# Designing a minibinder for an Lrp/AsnC family regulator

The surface this binder covers consists of a helix, neighbouring strands and their flanking loops on an Lrp/AsnC family transcriptional regulator from Loktanella salsilacus. The 81-residue binder meets it mainly with helices 3 and 4 and a short strand. All structures and binding effects described here are computed, not measured.

Target sequence: MTQPSPTNLDHIDVAILRVLQRDASLSQREVADRVGLSQNACWRRMTRLKEAGVIECQTVRLNLKAIGLDLTVFVMVRTRDHSHAWLDHFRKTVLGIENVIDFYRIAGDYDYMLKIAARDMNHFDLIYQRLTKGAALETVTSYIAMEAIADRRDLPA

Starting binder: SKAKRRAVLAAMAEVLEPEEKRLLKKELRRSSAAVEWIVSYSENSSMSMKKLVKVMARMLKRDPRIRFGFGGDETDDDDDE

The predicted pose of the binder on its target:
């Protein structure tokens, strides 16, 4: 494994990453112009960042309200069963629900946190029923997001 | 406000069975945020307050494992209603 350490990013690498996180549709020339590099110098740095895995992929970000996903719920799960077989089954069940957009195993009084994007409360109820079907869950606590003050912000590179 | 809480409780009284009302009332606690959300959501969506409280109460009655995390470990079930 020959990946560079994250501490090897210099201030120019960081500037490139900041530009790309805001708008990855920019041409290499446009990125270079914004960070004050020649096109070739910028290309070499971006290639290194991609090869190192610092840049994972290029995707698009969707507006949740525009696609009708108006309800966000954070679901905290406590389970009675901690066997490998149960955990594997539960993880597969949750990953089969496309409306679960974040899924973490956490250290604390709860075992998992899920972020669910639903159309409305009726839709959330259907998602919840799929989540809890046949599962050996102890407690499922739903925290409804009243307001998304900041969501999916650029990372501090 | 007290007016918003009374409106929510009135909607609950109109459409919920006694056990459903008890379960949802216990989940609401004295949380002003929960009451505020119920009112705001019903005003800004096609789902009326009565439909919303019915869905929430059905979820609570159907599955005793479900909770809404509206706040507070302390319970004060002494309401005017």
């Amino acid at each position: 494994m020959t990946q560079p350490s994250p501490t090897n990013l210099d201030h120019i690498d960081v500037a490139i990453l900041r530009v790309l996180q805001r708008d990855a549709s920019l041409s290499q020339r446009e990125v270079a112009d914004r960070v004050g590099l020649s096109q070739n110098a910028c290309w070499r740095r971006m290639t290194r960042l991609k090869e190192a895995g610092v840049i994972e992929c290029q995707t698009v970000r969707l507006n949740l309200k525009a696609i009708g996903l108006d309800l966000t719920v954070f679901v905290m799960v406590r389970t009675r069963d901690h066997s490998h077989a149960w955990l594997d089954h539960f993880r597969k069940t949750v990953l089969g629900i496309e409306n679960v957009i974040d899924f973490y195993r956490i250290a604390g009084d709860y075992d998992y946190m899920l972020k669910i994007a639903a159309r409305d409360m009726n839709h959330f109820d259907l998602i919840y029923q799929r989540l809890t079907k046949g599962a050996a869950l102890e407690t499922v606590t739903s925290y409804i997001a009243m307001e998304a003050i900041a969501d999916r912000r650029d990372l501090p590179a | 406000s007290k007016a918003k809480r009374r409106a929510v409780l009135a909607a609950m009284a109109e459409v919920l069975e006694p056990e459903e009302k008890r379960l949802l009332k216990k989940e609401l606690r004295r949380s002003s945020a929960a009451v505020e959300w119920i009112v705001s959501y019903s005003e800004n969506s096609s789902m009326s307050m009565k439909k919303l409280v019915k869905v929430m109460a059905r979820m609570l009655k159907r599955d005793p494992r479900i909770r809404f995390g509206f706040g507070g470990d302390e319970t004060d079930d002494d309401d005017d209603e």

Each step mutates the current lead, the best binder so far, which is initially the starting design. Mutations always refer to the binder, and residues numbered above 81 always belong to the target.

## The target helix and the strand beside it

Problem: How does R62K+I66W, in helix 4 and the strand, affect the design?

Solution: Predicted affinity is lower. Lys62 keeps the salt bridge to target Asp125 but loses Gln129. Trp66 adds Phe124 and Ser142 to isoleucine's Tyr128 contact, yet binder Ala33, Met47 and Phe68 lose contacts, perhaps because the bulky ring disturbs the fit.

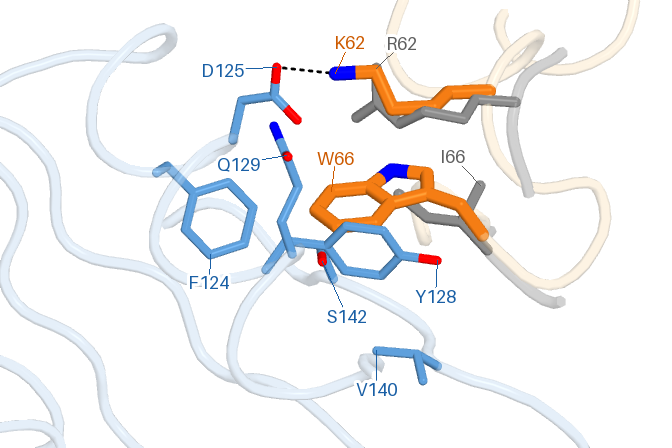
R62K+I66W, with old side chains gray, new ones orange, and target residues including Asp125 and Tyr128 blue. Each close-up shows one of several predicted models, with close polar atoms joined by dashes; the text goes by what most predictions agree on, which may be fewer bonds.

Problem: What follows from Y41M+R58E+M59I+F68P, across helices 3 and 4 and the strand?

Solution: The modelled interaction gets much weaker, and no reliable pose emerges. In the current lead, Tyr41, Met59 and Phe68 all rest against target Met121. Disrupting that cluster is a plausible cause, as is proline's poor fit in strands.

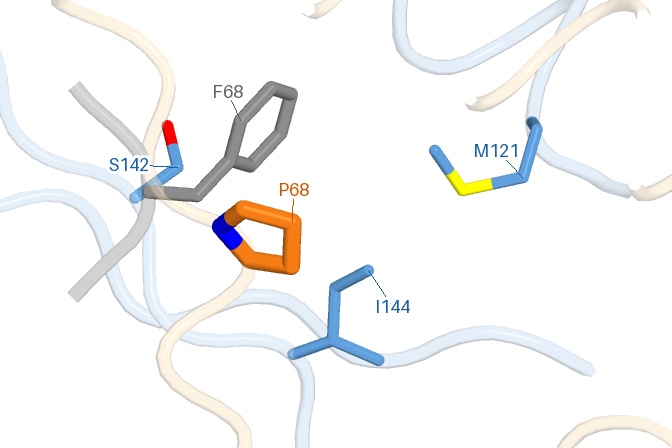
F68P beside target Met121, Ser142 and Ile144.

Problem: How does the widely scattered set S1G+K21R+W37F+R65N fare?

Solution: It underperforms in silico. Binder positions 1 and 21 make no steady target contact. Phe37 keeps tryptophan's partners and adds Met121, while binder Ala33 loses Met146. Asn65 hydrogen-bonds to the backbone of Leu137 instead of Ala135 and gives up arginine's packing against Leu137, which may contribute.

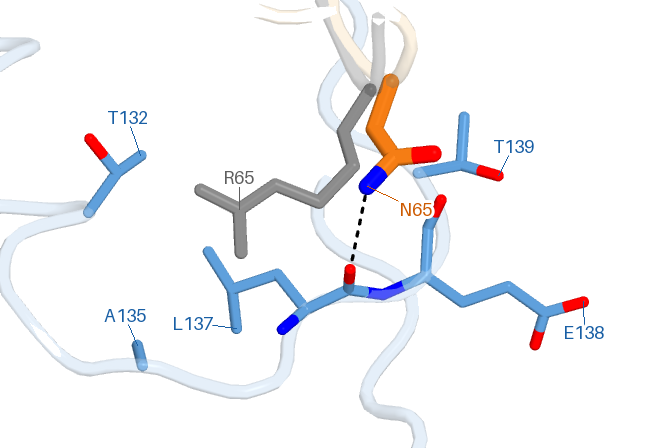
R65N near target Ala135, Leu137 and Glu138.

Problem: What happens when R65E+I66M+F68S+G69Y rewrites the strand and its ends?

Solution: Predicted affinity decreases sharply, leaving the binder's placement uncertain. The original segment pairs with the backbone of target Val140 and Ser142. Serine probably cannot replace Phe68's packing against Met121 and Ile144, though any of these mutations could matter.

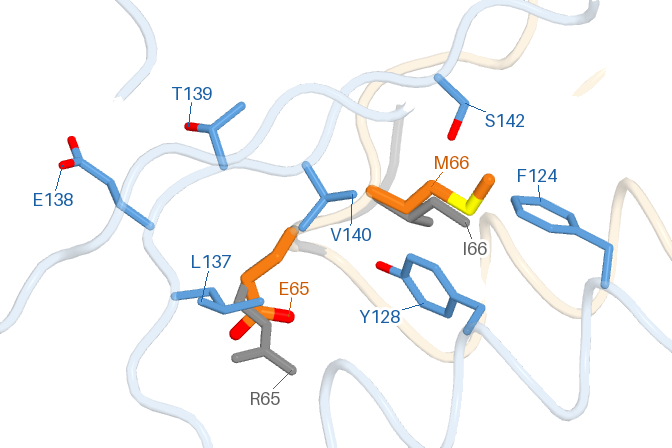
R65E+I66M with target Tyr128, Glu138 and Val140.

Problem: What does E36D+Y41K do in helix 3?

Solution: The pair is predicted to be strongly deleterious, with no dependable complex. Binder Glu36 normally touches Met146, while Tyr41 lies against Met121 and hydrogen-bonds to its backbone. A charged lysine may suit that nonpolar neighbour poorly.

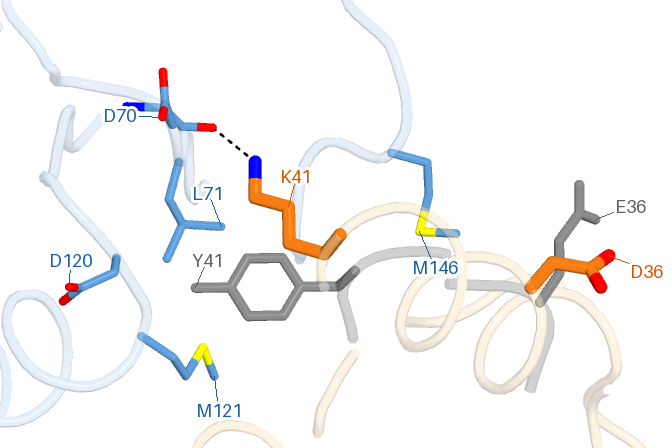
E36D+Y41K with target Asp120, Met121 and Met146.

## Around target Tyr128 and Asp125

Problem: How does D63A+I66E, at the approach to the strand, compare with the current lead?

Solution: Predicted affinity decreases. Glu66 keeps the Tyr128 contact, adds a hydrogen bond to it and reaches Val140, but Ala63 loses aspartate's faint contacts. Binder Glu36 also leaves Met146, and Arg65 loses its bond to Ala135. Partly burying a charge may cost more than the new bond returns.

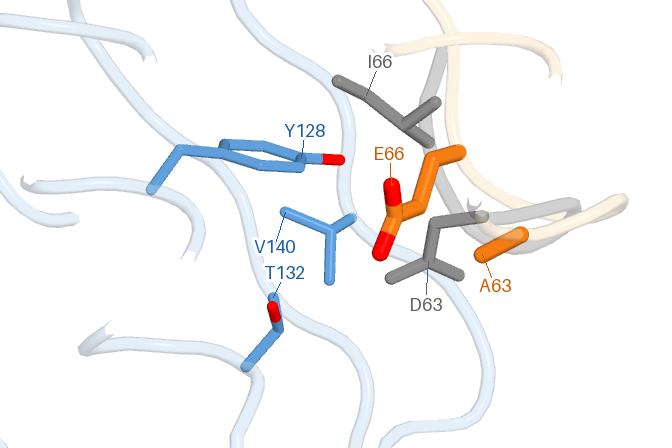
D63A+I66E beside target Tyr128, Thr132 and Val140.

Problem: What is the effect of V55S+M59L+R62K+R65K, in helix 4 and the following loop?

Solution: Predicted affinity is far lower, and the variant cannot be placed reliably. Binder Met59 and Arg62 originally engage Asp125, while Arg65 reaches the Ala135 backbone. Their replacements preserve hydrophobicity or charge, so shape may matter, although the polar Ser55 could also be responsible.

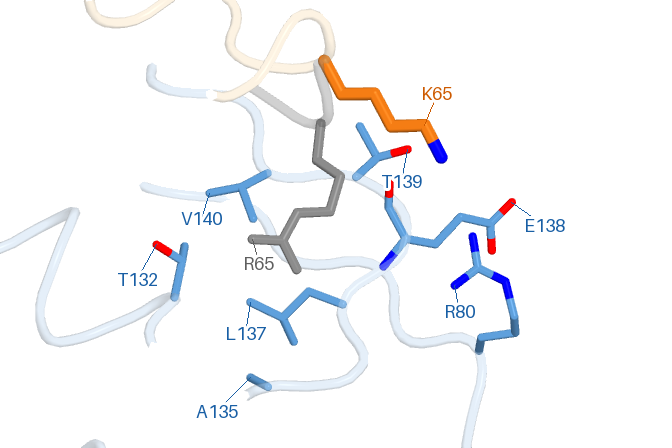
R65K laid onto the earlier pose, near target Ala135, Leu137 and Glu138.

Problem: Where does V55N+R67I, in helix 4 and the strand, leave the design?

Solution: The modelled interaction gets weaker. Asn55 hydrogen-bonds to target Asn122 and Asp125, which valine only grazes, and Ile67 keeps arginine's contacts. However, binder Glu36 loses Met146, and Tyr41 packs against Asp120 instead of Met121. The new polar contacts may not repay the lost packing.

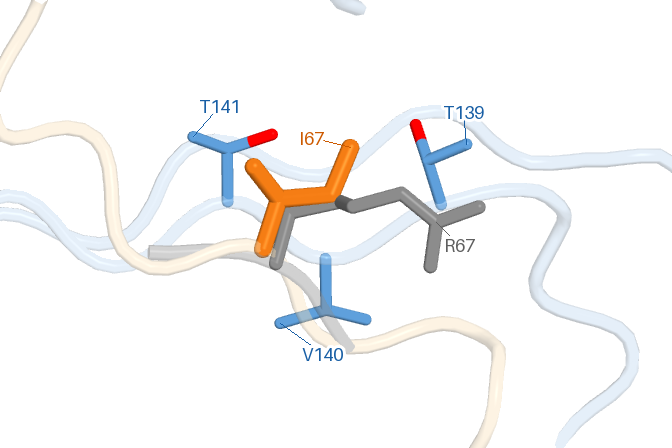
R67I opposite target Thr139, Val140 and Thr141.

Problem: How does R58N+D63L+I66V+R67L, running from helix 4 into the strand, perform?

Solution: It underperforms badly in silico. Leu63 and Val66 both touch target Tyr128, and Leu67 retains the backbone pairing but loses Thr141. Binder Arg65 releases Ala135 and Glu138, and Phe68 leaves Met121. Backbone pairing alone appears insufficient.

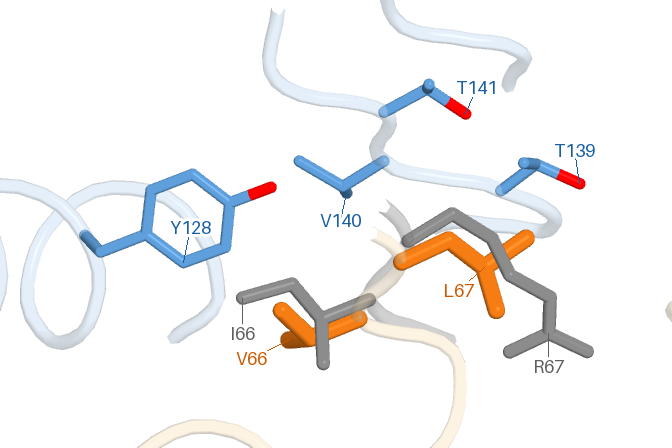
I66V+R67L with target Tyr128, Val140 and Thr141.

## The Met121 patch and the paired strands

Problem: What comes of Y41W+L52R+R65E+R67S?

Solution: This step is predicted to be highly deleterious, and its bound arrangement is unresolved. In the current lead, Tyr41 and Leu52 approach target Met121 from helices 3 and 4. A larger ring and a new charge may disrupt that patch, though the two lost arginines also have target contacts.

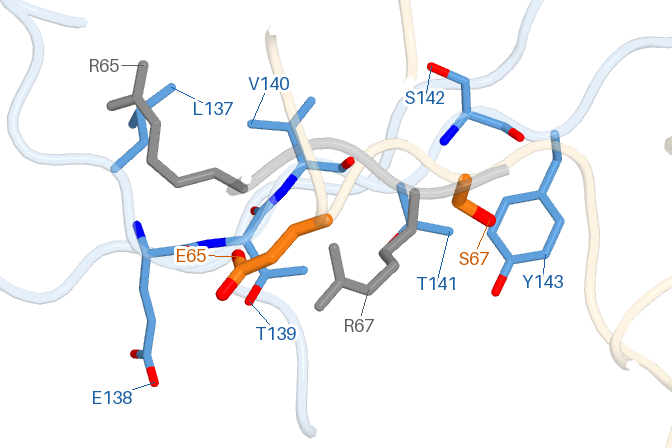
R65E+R67S overlaid on the earlier pose, with target Glu138, Val140 and Thr141.

Problem: How does the design respond to E36D+M47Q+M59R+F68M?

Solution: Predicted affinity decreases steeply, with no trustworthy pose to inspect. Binder Met47, Met59 and Phe68 converge on Met121 from a loop, helix 4 and the strand. Met59 also touches Phe124, so arginine there may put charge into a largely nonpolar site.

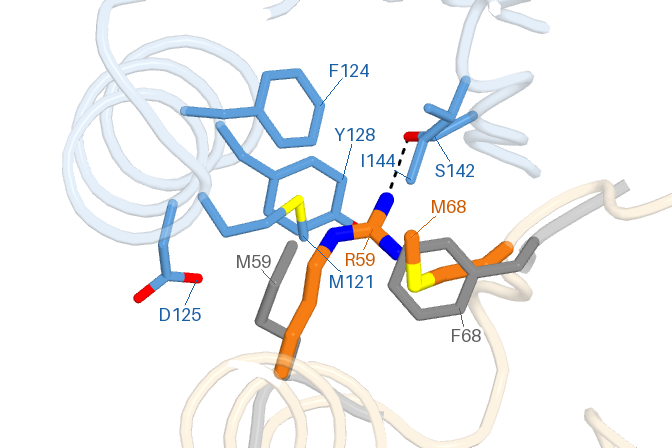
M59R+F68M among target Met121, Phe124, Asp125 and Ile144.

Problem: What does R65E+I66H do at the start of the strand?

Solution: Predicted affinity is higher, and this variant becomes the current lead. His66 keeps the Tyr128 contact, adds packing against Val140 and Ser142, and hydrogen-bonds to Ser142. Glu65 retains Glu138 and the Val140 backbone pairing but loses Ala135 and Leu137. A compact polar ring plausibly suits this partly polar site, though neither mutation is tested alone.

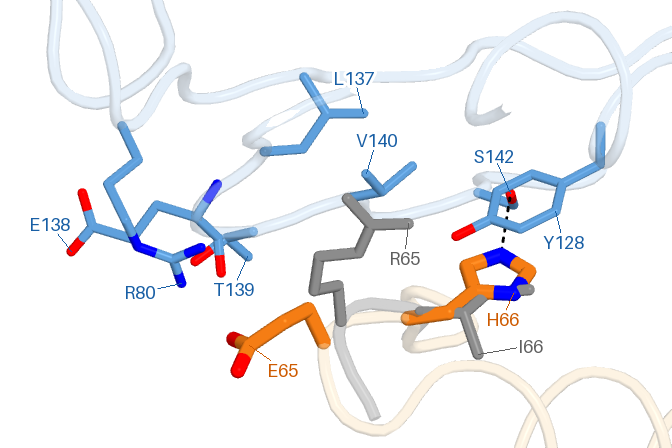
R65E+I66H with target Tyr128, Glu138, Val140 and Ser142.

Problem: How does R5F+F70Y, in helix 1 and the loop after the strand, fare?

Solution: It is predicted to be deleterious. Binder position 5 stays off the target, and Tyr70 brushes Tyr143 where phenylalanine brushes Ile144. Binder Glu65 takes over a Tyr128 hydrogen bond from Asp63 and leaves Glu138. These small changes do not clearly explain the result.

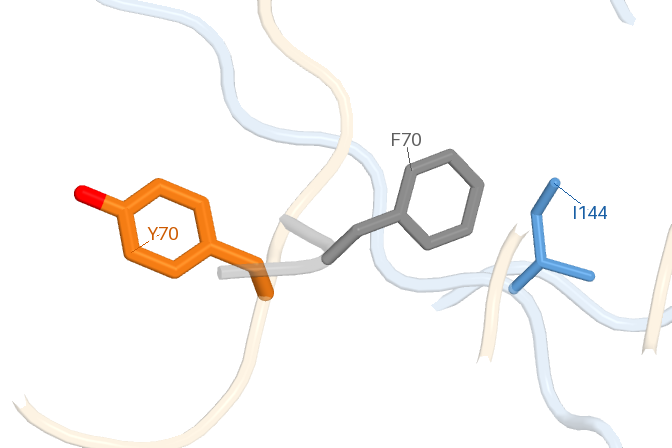
F70Y next to target Ile144.

Problem: What results from R5Y+M12A+H66L+T75S?

Solution: The modelled interaction gets weaker. Of these binder positions, only 66 steadily contacts the target. Leucine keeps Tyr128 but loses histidine's contacts with Val140 and Ser142, including the hydrogen bond. This supports a role for histidine without isolating it.

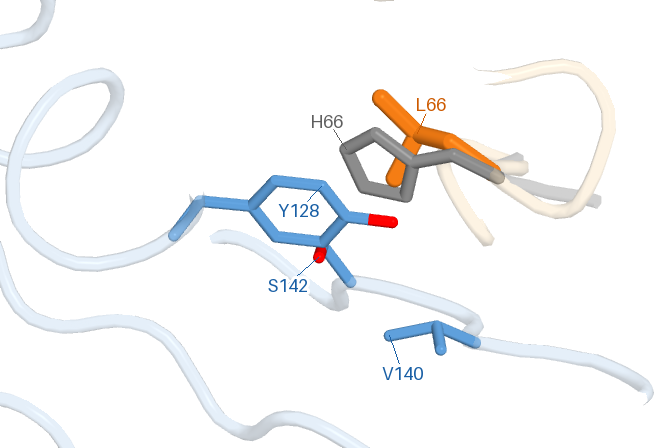
H66L among target Tyr128, Val140 and Ser142.

Problem: What happens with the consecutive mutations E65N+H66I+R67F+F68T?

Solution: Predicted affinity is much lower. Backbone pairing with target Ser142 moves from binder position 67 to 66, and pairing with Val140 disappears, suggesting that the strand slips out of register. Thr68 bonds to Thr141 in place of phenylalanine's packing, and binder Tyr41 loses its Met121 hydrogen bond.

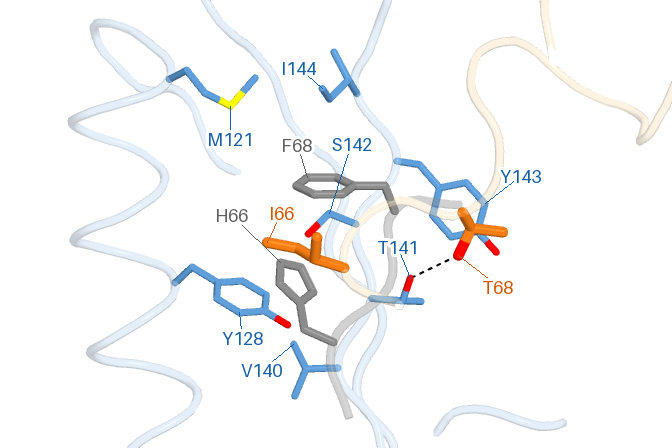
H66I+F68T with target Met121, Tyr128, Thr141 and Ser142.

## The edge at target Met146 and Tyr143

Problem: How does E17D+E27A+A33K+V53L, spread through the helical region, compare?

Solution: It outperforms the current lead in silico and replaces it. Only Lys33, in helix 3, steadily contacts the target, lying against Met146 where alanine scarcely reaches. Lysine's long hydrocarbon stem may help there, though the other mutations could act through the fold. Binder Arg67 also regains packing against Thr141, and Glu65 replaces Asp63 in bonding to Tyr128.

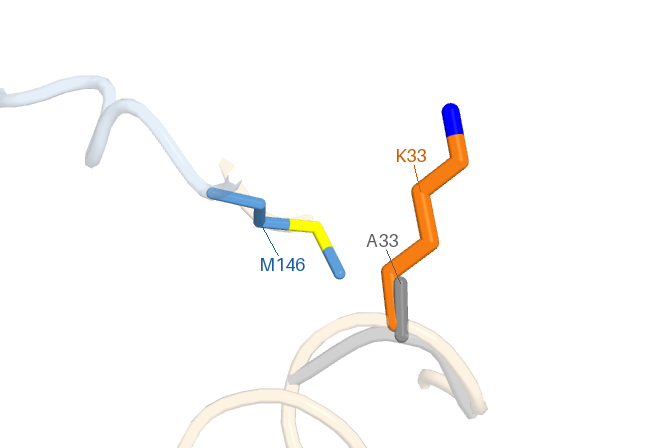
A33K beside target Met146.

Problem: What is the effect of E36L+R58K+D63Q+G69K, in helices 3 and 4 and the loops flanking the strand?

Solution: The modelled interaction gets far weaker, and the pose shifts. Leu36 loses Met146, while Lys58 loses arginine's hydrogen bond to Asn122 and salt bridge to Asp125, suggesting that charge alone is insufficient there. Gln63 still touches Tyr128, and Lys69 adds Tyr143.

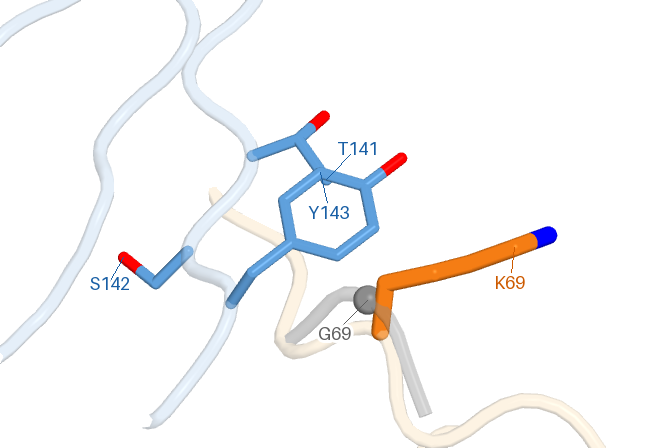
G69K near target Thr141, Ser142 and Tyr143.

Problem: What follows from E36R+R62E+R67E+G69F, which reverses three charges and adds a ring?

Solution: Predicted affinity decreases greatly. Arg36 loses Met146, and Glu62 loses Asp125 and Gln129, plausibly through repulsion by the aspartate. Glu67 preserves arginine's contacts and Phe69 gains Tyr143, but binder Met56 leaves Met121.

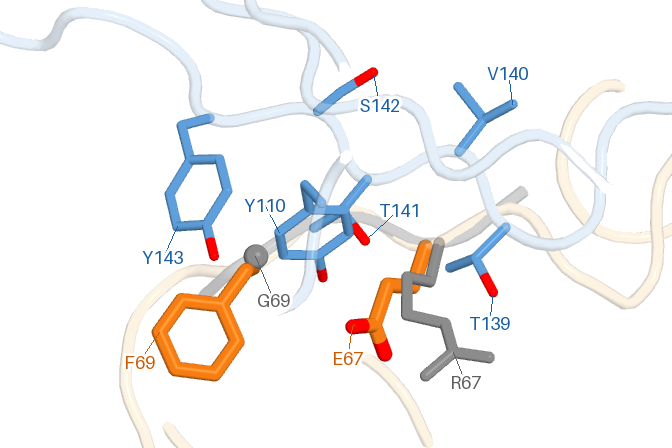
R67E+G69F with target Val140, Thr141, Ser142 and Tyr143.

## The whole interface

The best design carries R65E+I66H and E17D+E27A+A33K+V53L. Its predicted affinity is far higher than the starting design's, and its interface is confidently modelled.

Final binder: SKAKRRAVLAAMAEVLDPEEKRLLKKALRRSSKAVEWIVSYSENSSMSMKKLLKVMARMLKRDPEHRFGFGGDETDDDDDE

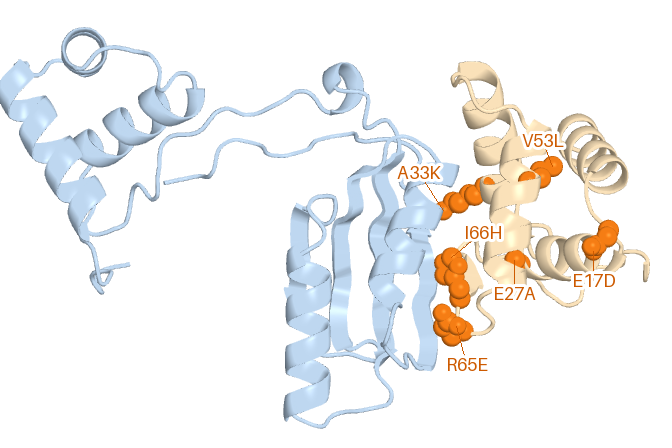
The final complex, with the target pale blue, the binder pale orange and side chains that differ from the start as orange spheres.

The predictions favor a binder whose positions 65, 67 and 69 pair with the backbone of target Val140 and Ser142. Within that segment, they favor a compact, hydrogen-bonding histidine at 66, alongside Glu65, facing target Tyr128.

Around target Met121 and Phe124, the preferred binder side chains are nonpolar: Met47, Leu52, Val55, Met56, Met59 and Phe68, with Tyr41 bonding to the Met121 backbone. Binder Arg58 and Arg62 supply positive charge for Asp125, while Lys33, Glu36 and Trp37 have the reach to cover Met146.

Because every step combines mutations, these preferences are inferences. On that basis, the predictions favor avoiding new charges around Met121, an acid facing Asp125, non-aromatic replacements for binder Phe68, large side chains at binder position 69, and hydrogen bonds gained at the expense of much existing packing.